Biochemist: The starting design is a nanobody against an IS3 family transposase from Enterobacteriaceae, possibly just one domain of it.

Target: MKRLNAPDPYQLVKQVILRIYHQHKGRYGYRRIRLACRNEGILLNGKTIRKLMKELGISSLIRRKKYRAYRGEQRRT

Nanobody: EVKLVESGGGLVQPGGSLRLSCAASGSISSFSIMGWYRQTPGKQRDLVADILRGGSTGYGDSVKGRFTISRDNTKNTVYLQMNSLKPEDTAVYYCYGYIQGRGAYWGQGTQVTVSS

Co-folded model of the target and the binder:
Amino acid sequence: MKRLNAPDPYQLVKQVILRIYHQHKGRYGYRRIRLACRNEGILLNGKTIRKLMKELGISSLIRRKKYRAYRGEQRRT
Amino acid sequence: EVKLVESGGGLVQPGGSLRLSCAASGSISSFSIMGWYRQTPGKQRDLVADILRGGSTGYGDSVKGRFTISRDNTKNTVYLQMNSLKPEDTAVYYCYGYIQGRGAYWGQGTQVTVSS
Repeated sequence: MKRLNAPDPYQLVKQVILRIYHQHKGRYGYRRIRLACRNEGILLNGKTIRKLMKELGISSLIRRKKYRAYRGEQRRT
Repeated sequence: EVKLVESGGGLVQPGGSLRLSCAASGSISSFSIMGWYRQTPGKQRDLVADILRGGSTGYGDSVKGRFTISRDNTKNTVYLQMNSLKPEDTAVYYCYGYIQGRGAYWGQGTQVTVSS
């Protein structure tokens, strides 16, 4: 009889997502993380990847640069 | 149907080495994630190391630099080389695997005891 406290599948995937995120210096959003996971045979939809990233407390750091370009190069000092 | 069997555990002195093996009854290329976790009674499980189908590896902070995970698809086996063992590494070590669409699979466990 074996213990029921073994890792669940989403905990395993979260560990992979976090590793990919840090390997790319926090620049990957959920779309790129989903593609990286797919290359390893982990096939999850974007909604699930976003949910797992939120639970991990991570998001793409590139968002601010994209936001600036959309807003016509607004300045912050 | 899919079965994982660990071997290579035992008693070892601090500073010693052990190599764990995890043999799969099916093809390990079906696993997107394979790895090891460990369990000490009364404590939460500790994810030790993993290896992905593409060859990427990851390690828990407490074992990084001391343990090495590897995979041999021709032998359907994943290995955990454990060096510089410490009493804190004493645990039951479980092999696990994740197959997309099927979920996670676990072995029966092998005891590792590091004791002076």

How does it sit?

Structural biologist: Every structure and outcome here is computed, not measured. Numbering runs sequentially along each chain, without an antibody scheme. The binder's Ile33, in CDR1, rests against target Leu12, Val13, Val16 and Ile42. In CDR2, Asp50 forms a salt bridge with target Arg19. CDR3 reaches target Pro9, Leu12 and Leu43, while the framework covers the stretch from Asn5 to Gln15.

Biochemist: Is Leu52Val, in CDR2, expected to enhance or reduce affinity?

Structural biologist: Expected to do neither. Valine keeps leucine's contacts with target Val16 and Glu40 but no longer reaches Arg19. The shortening seems tolerated, though leucine stays.

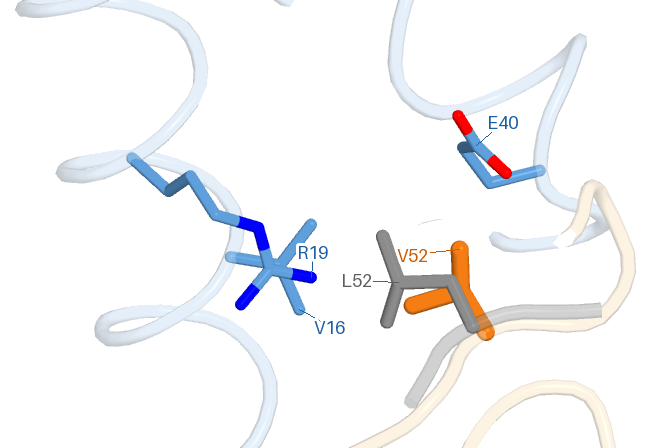
Leu52Val beside target Val16, Arg19 and Glu40, with the old side chain gray, the new orange and the target blue. In every panel, a dashed line is a polar contact in that particular model; the text goes by what most predictions agree on, which may be fewer bonds.

Biochemist: With Ser32Gln, in CDR1, is binding tightened or loosened?

Structural biologist: Tightened, by the look of the prediction. Serine's hydrogen bond to the backbone of target Gly41 goes, but the longer glutamine lies against both Gly41 and Ile42, which may more than compensate. This becomes the working design.

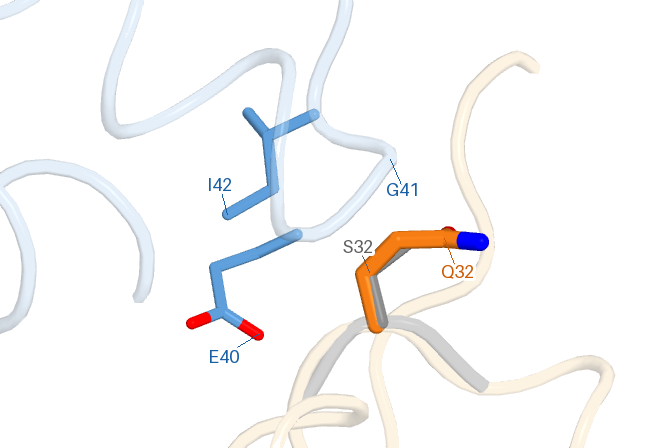
Ser32Gln with target Glu40, Gly41 and Ile42.

Biochemist: Would it bind better or worse after Asp50Tyr + Gly54His + Ser56His?

Structural biologist: Far worse, as modelled. Tyr50 trades the salt bridge for packing against target Val16 and Arg19. His56 gains a hydrogen bond to target Glu40, while position 54 loses its backbone bond to that residue. No single mutation can be blamed.

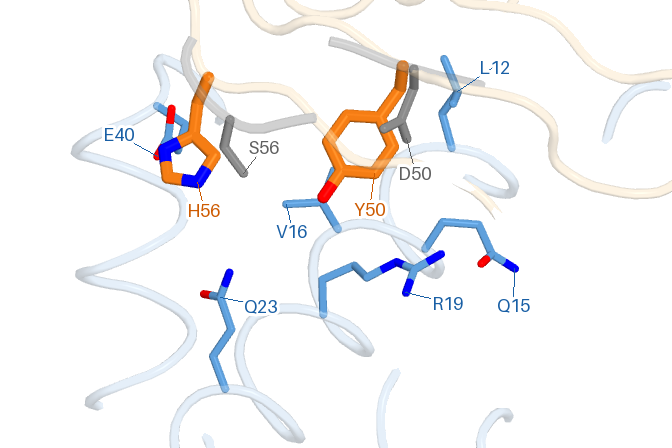
Asp50Tyr and Ser56His near target Val16, Arg19 and Glu40.

Biochemist: Does Leu52His + Ser56Thr + Gly58Asp bind more tightly or more loosely than the working design?

Structural biologist: Much more loosely, in the prediction, which finds no reliable placement. A polar histidine may suit target Val16 poorly, but that is conjecture.

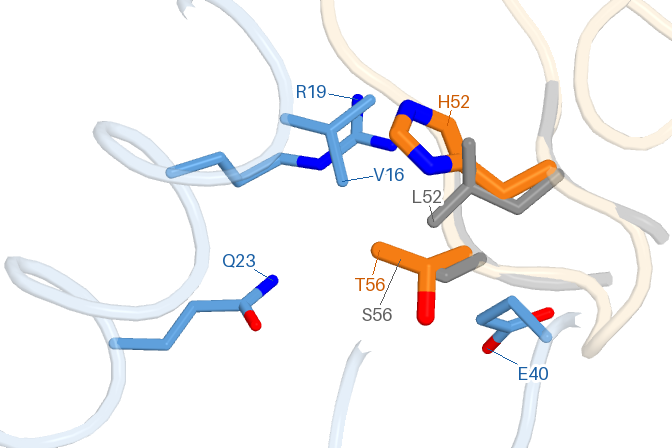
Leu52His and Ser56Thr laid onto the earlier pose, near target Val16, Arg19 and Glu40.

Biochemist: Does Asp50Glu + Tyr98Trp + Gly103Phe improve affinity?

Structural biologist: No, predicted affinity drops. Glu50 keeps the salt bridge, and Trp98 in CDR3 adds target Leu12, Ile42 and a hydrogen bond to Pro9's backbone. However, Phe103 finds no stable partner, and the framework loses contacts around target Ala6 and Pro7, perhaps offsetting those gains.

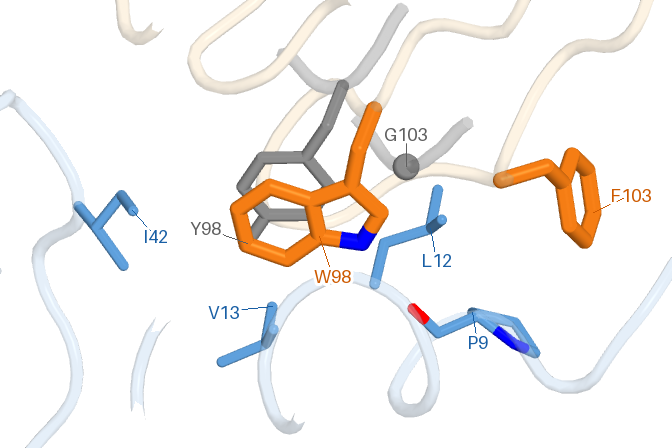
Tyr98Trp and Gly103Phe with target Pro9, Leu12, Val13 and Ile42.

Biochemist: Does Ile33Pro + Asp50Glu + Thr57Ala give the target a stronger partner?

Structural biologist: No, a far weaker one is predicted, in a different pose. Pro33 meets target Pro9 instead of isoleucine's hydrophobic patch, and positions 50 and 57 both lose their bonds to target Arg19.

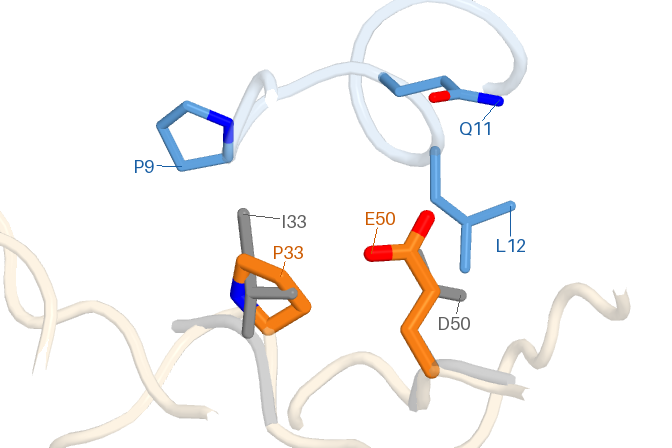
Ile33Pro and Asp50Glu near target Pro9, Gln11 and Leu12, with the old binder laid onto the new pose.

Biochemist: Is Asp50Tyr + Tyr96Ala + Ala104Leu expected to enhance or reduce affinity?

Structural biologist: Expected to enhance it, and all three are kept. Tyr50 gives up the salt bridge to lie along target Gln15 and Val16. In CDR3, Ala96 largely withdraws from target Leu12, while Leu104 extends from Pro9 to cover it, as does the binder's Tyr37. Shrinking one side chain may make room for others. Tyr50 also appeared in a losing step, so its company seems to matter.

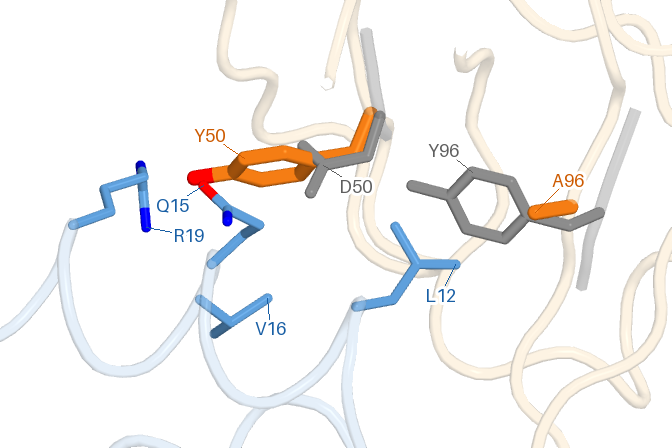
Asp50Tyr and Tyr96Ala with target Leu12, Gln15, Val16 and Arg19.

Biochemist: With Leu52Met, is binding tightened or loosened?

Structural biologist: Tightened, the model suggests. Methionine keeps target Val16 and Glu40 and adds Ile42. Its long, flexible chain plausibly reaches more of the hydrophobic patch than leucine or valine. It joins the working design.

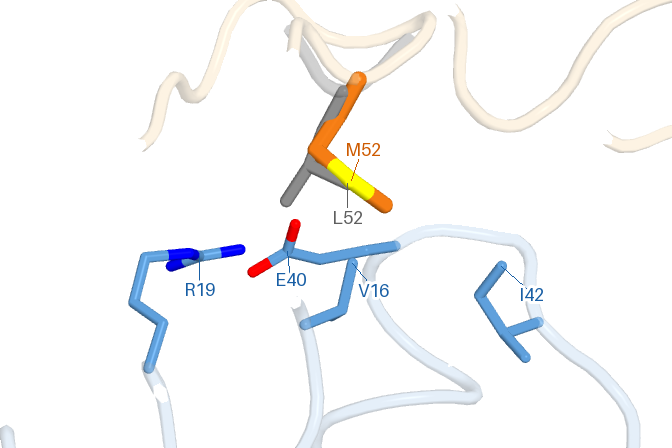
Leu52Met with target Val16, Glu40 and Ile42.

Biochemist: Better or worse after Tyr50Phe + Ser56Met + Leu104Phe?

Structural biologist: Worse, apparently, in the prediction. Met56 gains target Arg19 and Phe104 adds Gln11. Phe50 packs as tyrosine does but lacks the hydroxyl that, in the working design, hydrogen-bonds to Arg19. That loss may contribute.

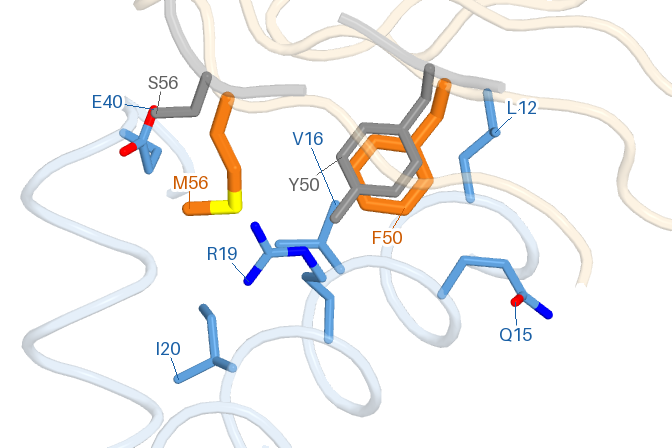
Tyr50Phe and Ser56Met near target Gln15, Val16 and Arg19.

Biochemist: Does Ile33Met + Ser56Gln + Tyr98Met bind more tightly or more loosely?

Structural biologist: Far more loosely, as computed, with no dependable pose. Ile33 and Tyr98 both cover target Leu12, Val13 and Ile42, so replacing them together may undermine the core.

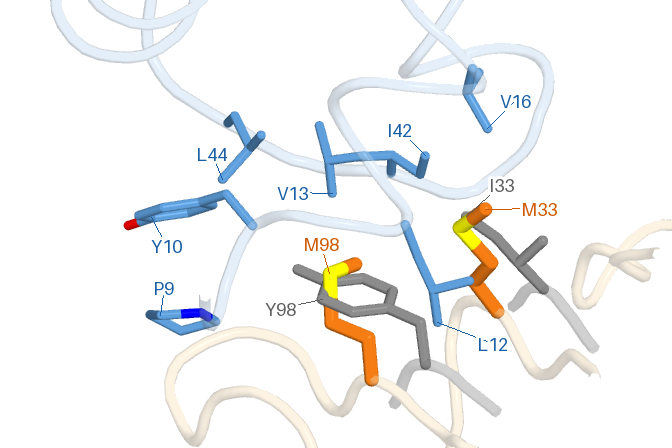
Ile33Met and Tyr98Met with target Leu12, Val13, Val16 and Ile42.

Biochemist: Does Ile33Phe + Tyr50Asp + Met52Ala improve affinity?

Structural biologist: No, predicted affinity falls sharply, and the model cannot settle on a placement. All three original side chains touch target Val16, so disrupting its cover is a plausible cause.

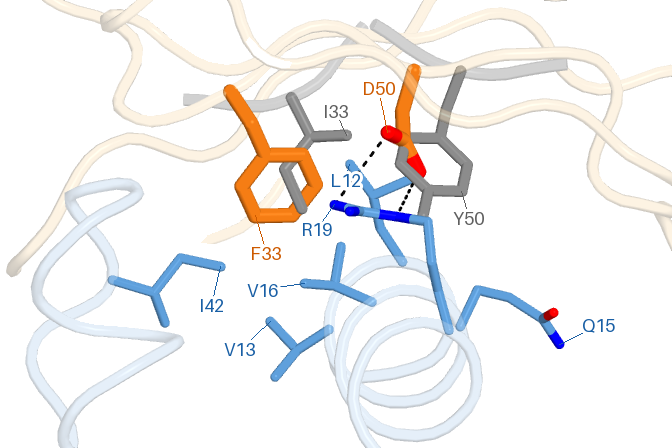
Ile33Phe and Tyr50Asp near target Leu12, Val16 and Arg19.

Biochemist: Does Tyr50Asn + Tyr98Met + Leu104Ala make a stronger partner?

Structural biologist: No, a much weaker one, as modelled. Asn50 still hydrogen-bonds to target Arg19 but leaves Gln15 and Val16. Met98 loses target Tyr10 and Val13, and Ala104 only grazes Pro9 and Leu12. The hydrogen bond seems unable to replace so much packing.

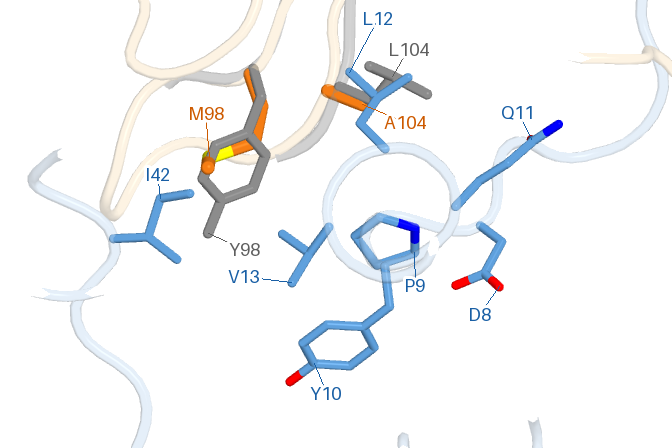
Tyr98Met and Leu104Ala with target Pro9, Tyr10, Leu12 and Val13.

Biochemist: Is Ile33Tyr + Tyr50Asp + Leu104Phe expected to enhance or reduce affinity?

Structural biologist: Expected to reduce it greatly. The pose shifts, Tyr33 loses target Val13 and Ile42, and Phe104 slides from Pro9 toward Val13. Asp50 restores the salt bridge to target Arg19 without rescuing the design.

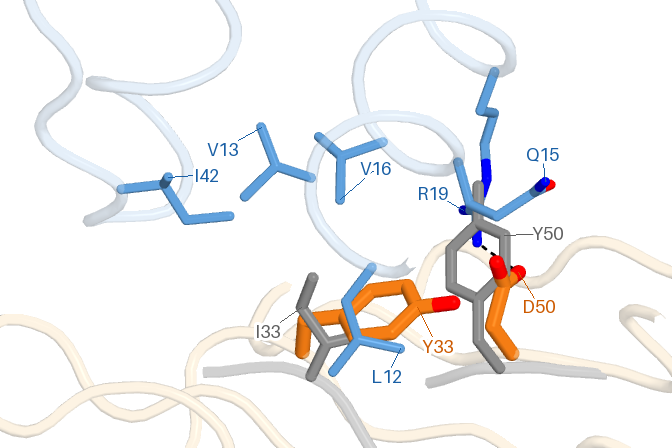
Ile33Tyr and Tyr50Asp with target Val13, Val16, Arg19 and Ile42.

Biochemist: With Gly58Asn, in CDR2, is binding tightened or loosened?

Structural biologist: Seemingly neither, in the prediction. Asparagine touches target Arg19 where glycine has no lasting contact, but this appears to add little. The working design is unchanged.

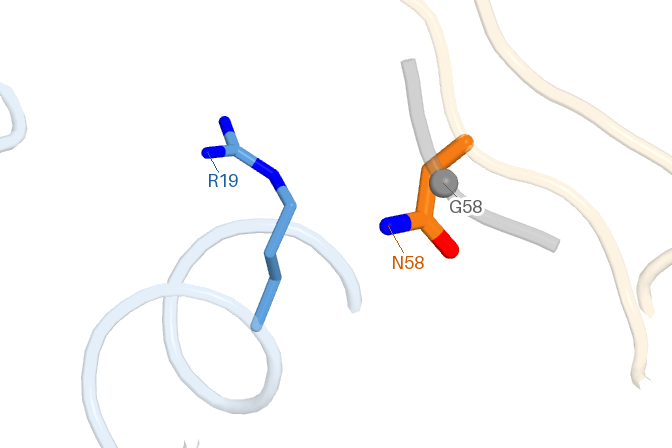
Gly58Asn beside target Arg19.

Biochemist: Better or worse after Tyr50Trp + Gln100Asn + Leu104Phe?

Structural biologist: Much worse, as computed. Asn100 adds a hydrogen bond to the backbone of target Gly41. However, Trp50 loses target Val16 and the hydrogen bond to Arg19, while Phe104 swaps Leu12 for Tyr10. The larger rings may fit poorly.

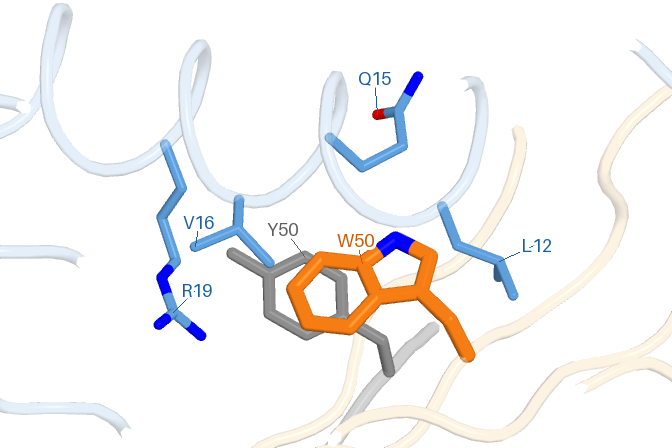
Tyr50Trp with target Gln15, Val16 and Arg19.

Biochemist: Does Ile33Ser + Met52Trp + Leu104Val bind more tightly or more loosely?

Structural biologist: Far more loosely, by prediction, and its placement is uncertain. Small, polar serine could leave the hydrophobic patch uncovered, and tryptophan could crowd it, but the effects cannot be separated.

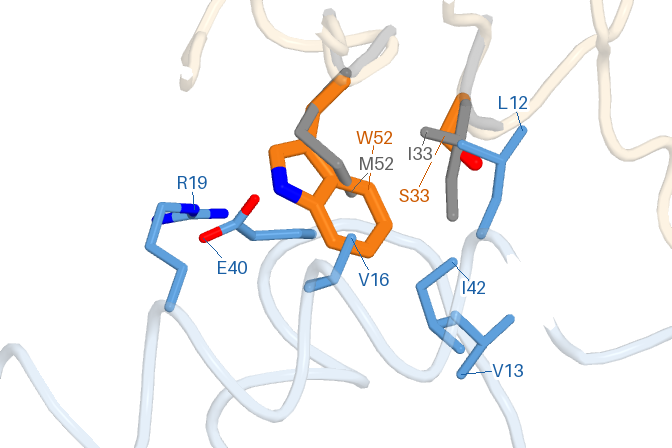
Met52Trp and Ile33Ser laid onto the earlier pose, near target Leu12, Val16 and Ile42.

Biochemist: Does Ser56Phe + Gly58Asn + Gln100Asn improve affinity?

Structural biologist: Yes, predicted affinity improves, and all three are carried forward. Phe56 leans against target Arg19, which serine and now Asn58 only brush. Asn100, in CDR3, hydrogen-bonds to the backbone of target Gly41 as well as Leu43, whereas glutamine reaches only Leu43. Gly58Asn alone is neutral, which points toward the other two without isolating either.

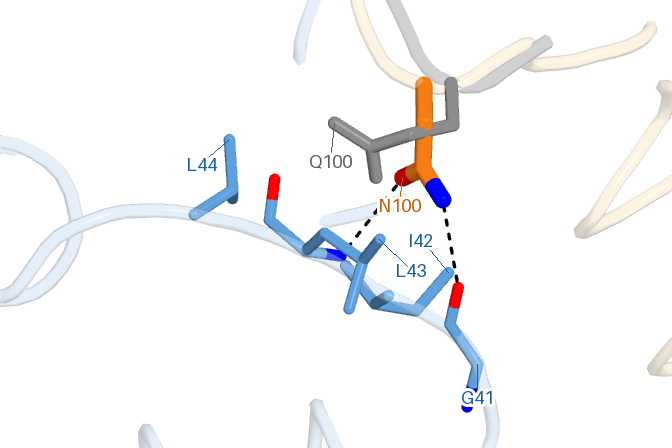
Gln100Asn with target Gly41, Ile42 and Leu43.

Biochemist: Does Tyr50Glu make a stronger partner?

Structural biologist: No, a far weaker one is predicted. Glutamate forms no salt bridge with target Arg19, loses tyrosine's hydrogen bond to it, and only skims Gln15 and Val16. This single mutation suggests that the ring and hydroxyl serve better here than a negative charge.

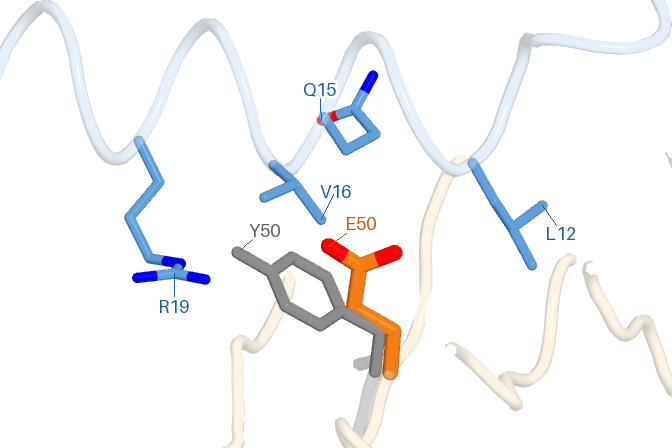
Tyr50Glu with target Gln15, Val16 and Arg19.

Biochemist: Is Ile33Tyr expected to enhance or reduce affinity?

Structural biologist: Expected to reduce it severely, leaving no trustworthy pose. The spot among target Leu12, Val13, Val16 and Ile42 probably suits isoleucine's compact, branched shape better than a long ring with a hydroxyl.

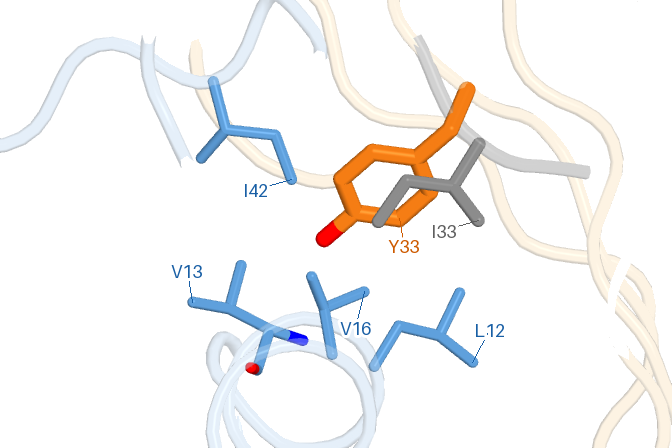
Ile33Tyr with target Leu12, Val13, Val16 and Ile42.

Biochemist: Which design comes out best overall?

Structural biologist: The one carrying Ser32Gln + Asp50Tyr + Leu52Met + Ser56Phe + Gly58Asn + Tyr96Ala + Gln100Asn + Ala104Leu. It is predicted to bind far better than the start, with a confidently modelled interface.

Final design: EVKLVESGGGLVQPGGSLRLSCAASGSISSFQIMGWYRQTPGKQRDLVAYIMRGGFTNYGDSVKGRFTISRDNTKNTVYLQMNSLKPEDTAVYYCAGYINGRGLYWGQGTQVTVSS

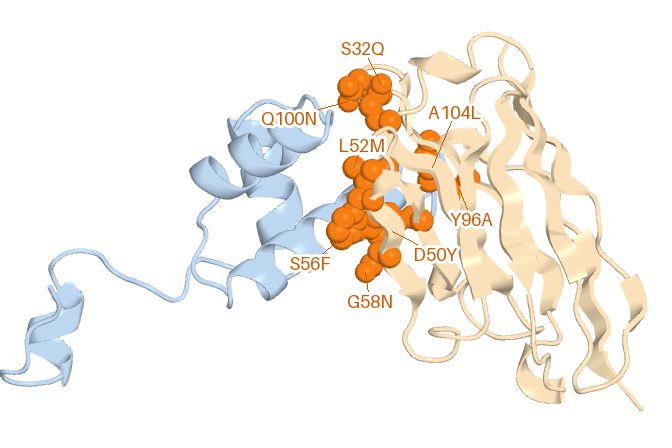
The final complex, target pale blue and binder pale orange, with side chains that differ from the start as orange spheres.

Biochemist: So what does this target want from a binder?

Structural biologist: The predictions favor well-fitted hydrophobic cover over target Leu12, Val13, Val16 and Ile42. On the binder, that means isoleucine at 33, flexible methionine at 52, tyrosine at 98, and leucine at 104 alongside a small residue at 96. Tyrosine at 50 both packs against the helix and hydrogen-bonds to target Arg19, with Phe56 beside that arginine. Gln32 and Asn100 engage the target loop from Gly41 to Leu43, the asparagine through hydrogen bonds to its backbone.

The predictions disfavor trading Tyr50 for an acid and replacing Ile33, where every variant fares far worse, though only tyrosine is tested alone. Phenylalanine at 104 and methionine at 98 appear only in losing combinations, so they warrant caution. An added contact is no guarantee of a predicted gain, especially if the packing at the core is disturbed.